Engineer: The target is a bacterial coiled coil domain-containing protein, or possibly one domain of it: MSEKEAYEKKLQAQLDEWNSEIDKLKAKADKAEADAQLEYYQQIDALREKQEKSNQKLDELKSASDDAWKDLKTGIDSALDSLGRSLESAKSRFK

The starting binder is this nanobody: QVKLEESGGGSVQAGGSLRLSCAASGHISDIIRMGWFRQVPGKEREGVARIFVKVGATWYADSVRDRFTISQDNAKNTVYLQMNSLKLEDTAIYYCTLVDLFPSYSSGSGIVWGQGTQVTVSS

This is the structural model for those sequences.
Amino acid sequence: MSEKEAYEKKLQAQLDEWNSEIDKLKAKADKAEADAQLEYYQQIDALREKQEKSNQKLDELKSASDDAWKDLKTGIDSALDSLGRSLESAKSRFK
Amino acid sequence: QVKLEESGGGSVQAGGSLRLSCAASGHISDIIRMGWFRQVPGKEREGVARIFVKVGATWYADSVRDRFTISQDNAKNTVYLQMNSLKLEDTAIYYCTLVDLFPSYSSGSGIVWGQGTQVTVSS
């Protein structure tokens, strides 16, 4: 397994785990009272946008050559950091 | 699977109005948000208007607030964007979007994108 492939697998596993966490937040939002539901849906909407950006970065990585893929790392790491922090913030807000 | 079909784009003079429509089809019982993004070629997509369909709350970008209105027809899984007092800077491709509460099994973010409809505002 190449260094690139190992990085791809690590990122994909992280994104899969966070998708499961977002799914749990959706169940809580669906059961919440109306006033809380709006905030929770807004948080889920924002998380879905960050998730899409992260998936786009992973697709770019998968398409990159072995010579060029490391140039993408900073952008990928930044996108995943942003998603991860937003998810942790949302988890602390959902009861 | 869910598909989005936009309509209502076209050309209009500055100060004029257009109404965009977006109909969602397929198995779509669990939408939490529909909305519109726009993109000027060479620039990133930006959010324009959103409606949280289960609760009816709306959101607008500052650049379109008080000029654009998003509304919904829940019986038809359709949203509309009424665009009034159009400016040259509103020229863009407008994309309908939908966020699913329970997205499908694929890799997805849960966001569905339409094909886009061109809006051109001329002086």

How does it sit?

Analyst: All structures and binding effects here are computed, not measured. Numbering is sequential along each chain, with no antibody scheme.

The nanobody lies against a helical surface. Its I32, in CDR1, and F52, K54, V55 and A57, in CDR2, cover the patch around target L38 and Y41. Binder R33 and R50 form salt bridges with target D45 and E49, and binder K54 with target D30. CDR3 rests on target K26, R48, E49, Q51 and E52, and framework W113 hydrogen-bonds to that E52.

Engineer: What do I32P and F52I do together?

Analyst: They are expected to hurt, so the starting design remains the incumbent. Binder position 32 loses target Y41, while position 52 keeps target Y41 and D45 but gives up L38 and Q42. The nanobody shifts and other contacts rearrange. Proline may distort the loop, and isoleucine offers less surface than a ring, but their effects can't be separated.

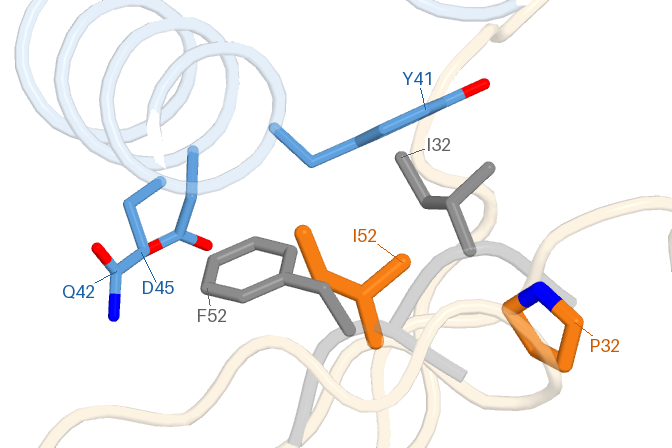
F52I and I32P near target Y41, Q42 and D45, with the old binder overlaid on the new pose, old side chains gray, new ones orange and target residues blue. Throughout, dashed lines are the polar contacts of just the one model drawn; the text counts only contacts that most of the models share.

Engineer: And R50Q with L101V?

Analyst: The predicted effect is negative. Valine still touches target K26, as leucine does, but neutral glutamine loses the salt bridges to target D45 and E49. That is the likelier cause, though this mutant doesn't isolate it.

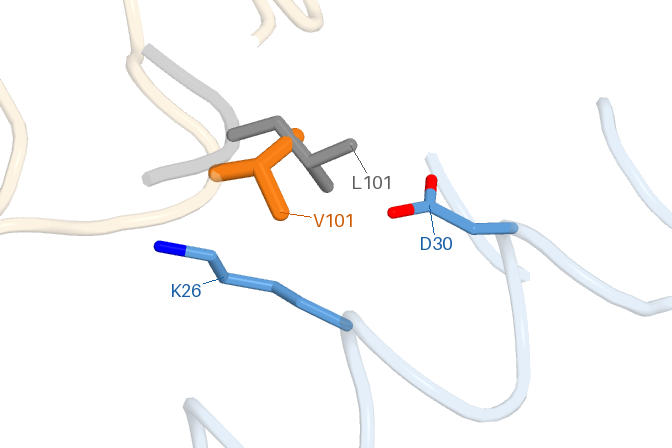
L101V beside target K26 and D30.

Engineer: What about S107N, in CDR3?

Analyst: It is predicted to be harmless but no improvement, so the incumbent stays. Either small polar side chain only grazes target N55. Binder S109 loses its hydrogen bond to target E52, apparently at little cost.

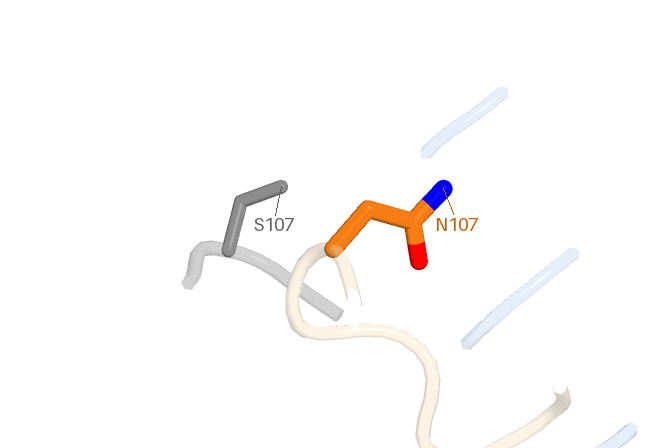
S107N, with no target residue near enough to draw.

Engineer: How do I32L and S109P fare?

Analyst: They are predicted to be very harmful. In the incumbent, I32 meets target Y41, and S109 meets target Q51 and E52. The mutant can't be placed reliably, so its contacts are unknown. Altered branching at 32 or a constrained CDR3 backbone could be responsible.

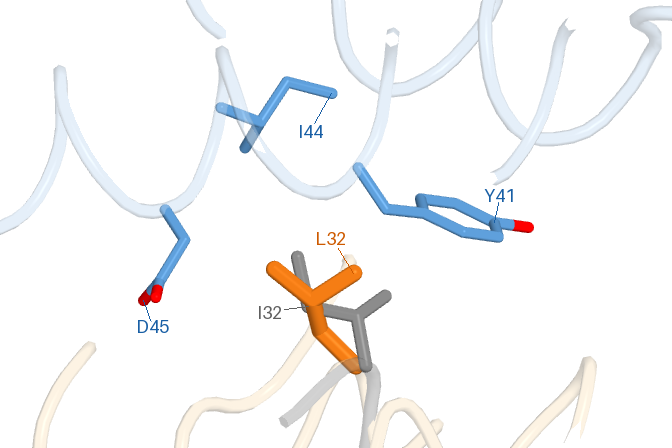
I32L with target Y41, I44 and D45.

Engineer: What happens with G108R and S109D?

Analyst: The predicted effect is positive, and this mutant becomes the incumbent. Where glycine only skims the surface, arginine lies against target N55 and forms a salt bridge with target D59. Aspartate at 109 still touches target E52, but loses the hydrogen bond and brings like charges together. The arginine's reach plausibly outweighs that repulsion.

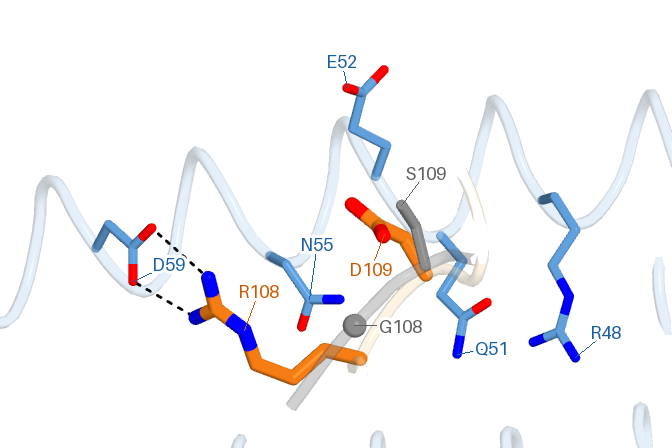
G108R and S109D among target R48, Q51, E52, N55 and D59.

Engineer: And F52T with A57W, both in CDR2?

Analyst: They are expected to hurt badly. The incumbent's F52 spans target L38, Y41, Q42 and D45, and its A57 also meets L38. No dependable pose emerges for the mutant. Threonine may leave a gap, or tryptophan may crowd a spot that suits alanine.

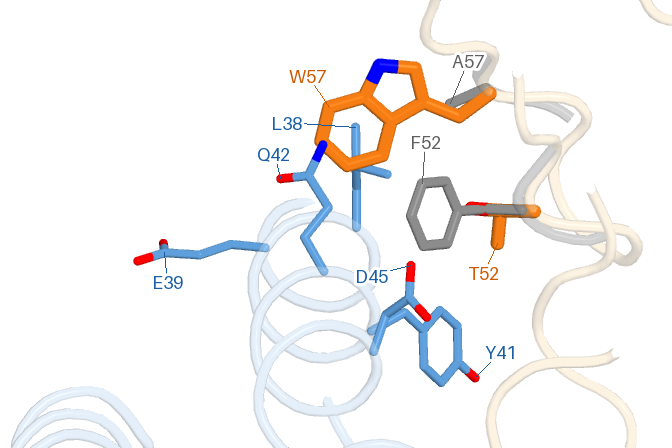
F52T and A57W superimposed on the earlier pose, near target L38, Y41, Q42 and D45.

Engineer: What about I32F with G110D?

Analyst: The predicted effect is strongly negative. Beforehand, binder I32 rests on target Y41, and binder G110 brushes target R48 and Q51. Afterward, the placement is too uncertain to read. A bulky ring or the loss of glycine's flexibility might disturb the fit.

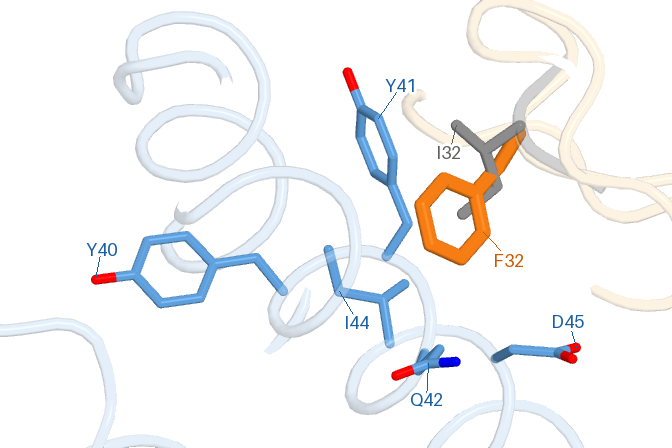
I32F superimposed on the earlier pose, near target Y41, I44 and D45.

Engineer: What does D30T do in the binder's CDR1?

Analyst: It is predicted to be harmful. Threonine removes a like-charge pairing with target D30 but scarcely reaches target Y41. Binder K54 gains a hydrogen bond to target Q37, while binder I111 loses target E52. These mixed changes don't clearly explain the result.

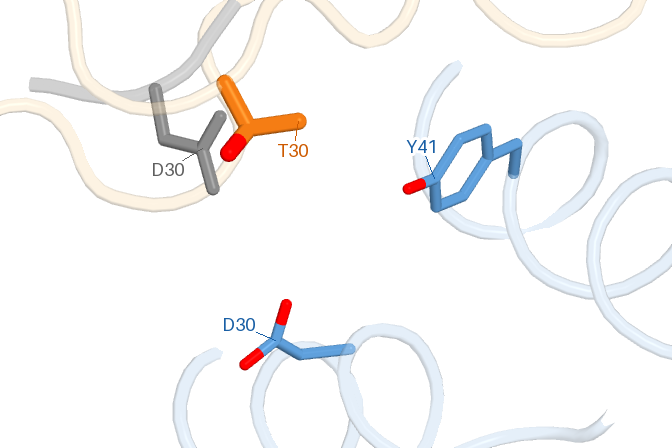
Binder D30T beside target D30 and Y41.

Engineer: And K54Y?

Analyst: It is expected to hurt a great deal. Both side chains lie against target Y41, so the contacts don't account for it. Lysine's charge may matter near target D30, its salt-bridge partner in the starting design.

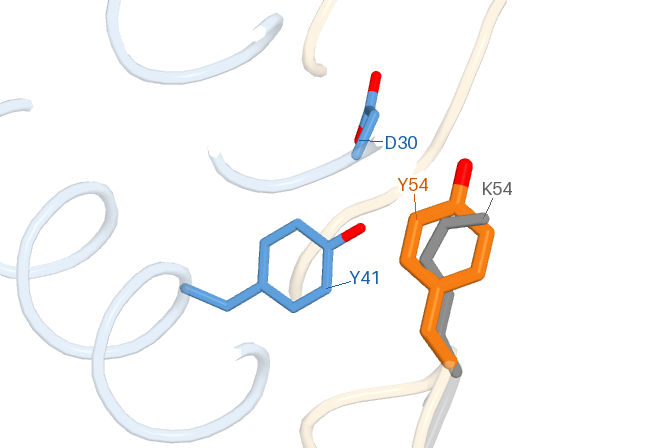
K54Y beside target D30 and Y41.

Engineer: How about F52Y with L101G?

Analyst: The pair is predicted to be helpful, and both mutations join the incumbent. Tyrosine keeps phenylalanine's contacts and adds a hydrogen bond to target D45, a natural partner for a hydroxyl. Glycine gives up leucine's packing against target K26 and D30, along with a backbone hydrogen bond to K26. Meanwhile binder D30 forms a salt bridge with that lysine, perhaps using the freed space, and binder V55 reaches target Y41.

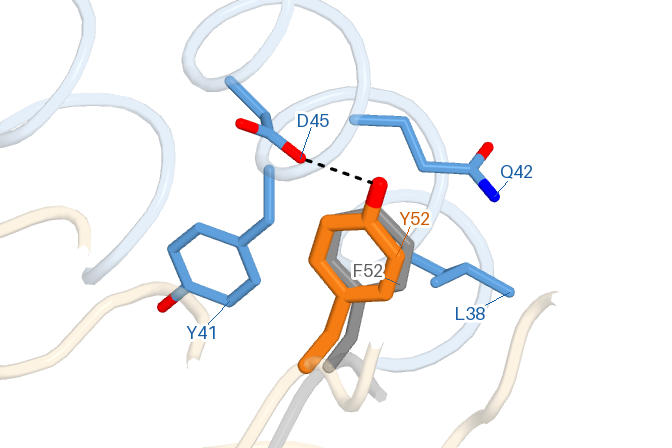
F52Y among target L38, Y41, Q42 and D45.

Engineer: What does I32Y do alone?

Analyst: Its predicted effect is negative. Isoleucine now nestles against target K26, Y41 and I44. Tyrosine trades I44 for target R48 and hydrogen-bonds to target D45 and the Y41 backbone. But the nanobody moves, and despite new CDR2 contacts, salt bridges break between binder D30 and target K26 and between binder R33 and target E49. The larger ring seems to fit only at its neighbors' expense.

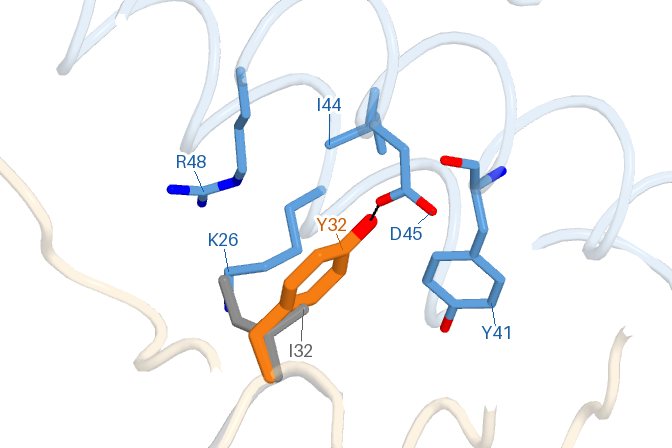
I32Y near target K26, Y41, I44, D45 and R48, with the old binder overlaid on the new pose.

Engineer: And I32A with D100S?

Analyst: That mutant is predicted to be severely harmful. Binder D100 only grazes target R48, whereas binder I32 sits against target K26, Y41 and I44. Alanine may be too small to fill that space, but with two mutations and no trustworthy pose, the cause stays open.

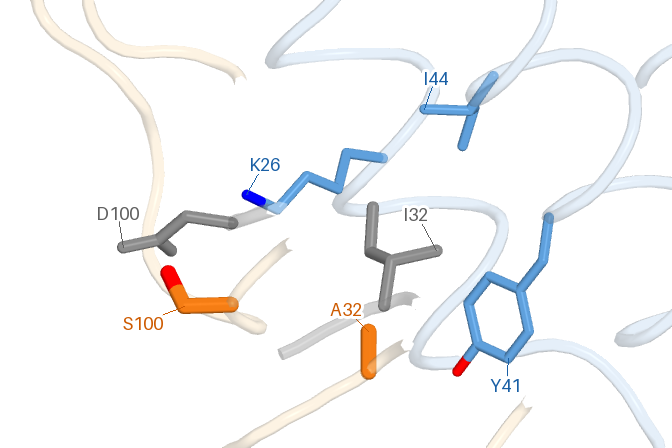
I32A and D100S with target K26, Y41 and I44.

Engineer: What about R108L?

Analyst: It is expected to hurt. Leucine, shorter and uncharged, loses both the contact with target N55 and the salt bridge to target D59. Binder D109 and W113 also stop packing against target E52. This suggests arginine anchors that end of the interface.

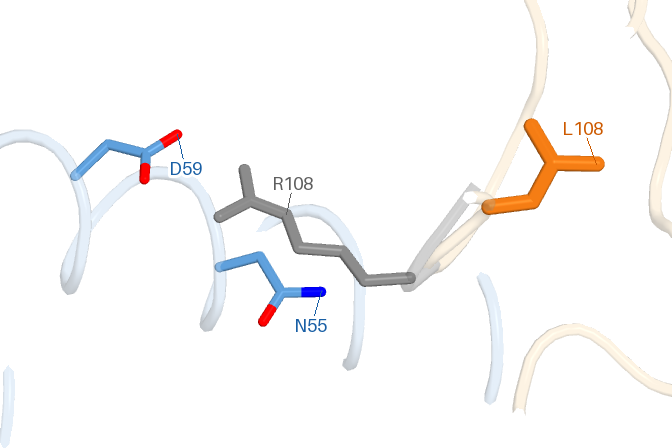
R108L beside target N55 and D59.

Engineer: How does V53P fare, in CDR2?

Analyst: It is expected to help and is carried forward. Neither valine nor proline makes a lasting contact with the target, but nearby binder V55 gains one with target Q37. Proline may hold the loop in a favorable shape.

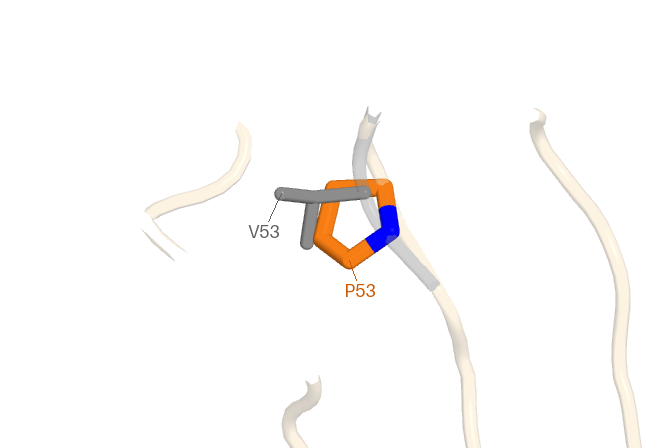
V53P, with no target residue near enough to draw.

Engineer: And P103I, in CDR3?

Analyst: The predicted effect is negative. Proline lightly brushes target D23 and R48. Isoleucine settles against target N19 and R48, but binder D109 loses target Q51. Proline's influence on loop shape may be worth more than the added contact.

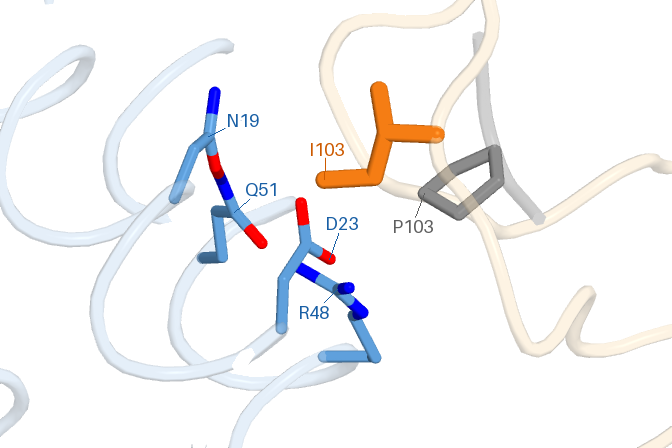
P103I among target N19, D23, R48 and Q51.

Engineer: What if Y52F and R108G restore those starting residues?

Analyst: That is predicted to be harmful, so the incumbent stands. Phenylalanine keeps the packing but loses the hydrogen bond to target D45. Glycine loses arginine's hold on target Q51, N55 and D59. Binder D109 also leaves Q51, though framework F37 gains target E49. The lost polar contacts probably matter, but their shares are unresolved.

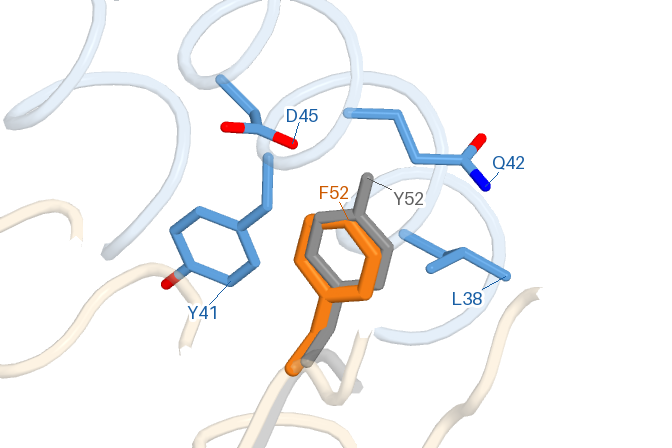
Y52F among target L38, Y41, Q42 and D45.

Engineer: Which design is best overall?

Analyst: The one carrying F52Y, V53P, L101G, G108R and S109D. It is predicted to be far better than the start, with a confidently modelled interface: QVKLEESGGGSVQAGGSLRLSCAASGHISDIIRMGWFRQVPGKEREGVARIYPKVGATWYADSVRDRFTISQDNAKNTVYLQMNSLKLEDTAIYYCTLVDGFPSYSSRDGIVWGQGTQVTVSS

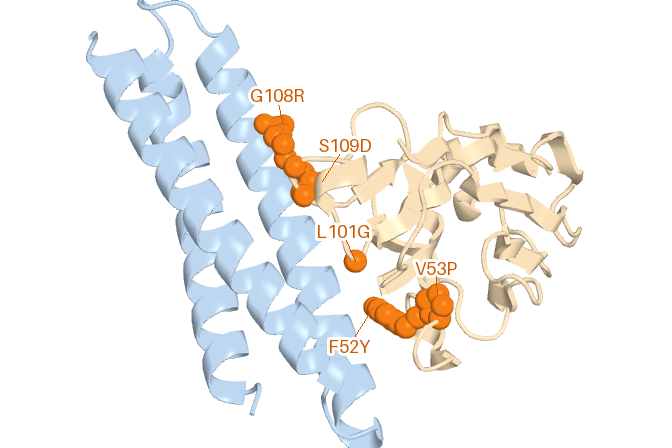
The whole final complex, with the target pale blue, the binder pale orange and side chains that differ from the start as orange spheres.

Engineer: So what does this target want from a binder?

Analyst: The predictions favor close packing over target L38 and Y41, flanked by positive charges. For packing, they prefer isoleucine at binder 32 and an aromatic ring at 52, probably tyrosine for its bond to target D45, with binder V55 and A57 alongside. For charge, the favored design has arginines at 33 and 50 facing target D45 and E49, arginine at 108 reaching target D59, and lysine at 54 near target D30. Binder I111 and W113 cover target E52, and prolines at binder 53 and 103 are favored, perhaps for loop shape.

The predictions argue against tyrosine at binder 32 or 54, leucine at 108 and threonine at 30. Every mutant that replaces I32 fares worse, though most carry another mutation too. Above all, they discourage trading the established packing and salt bridges for extra local contacts.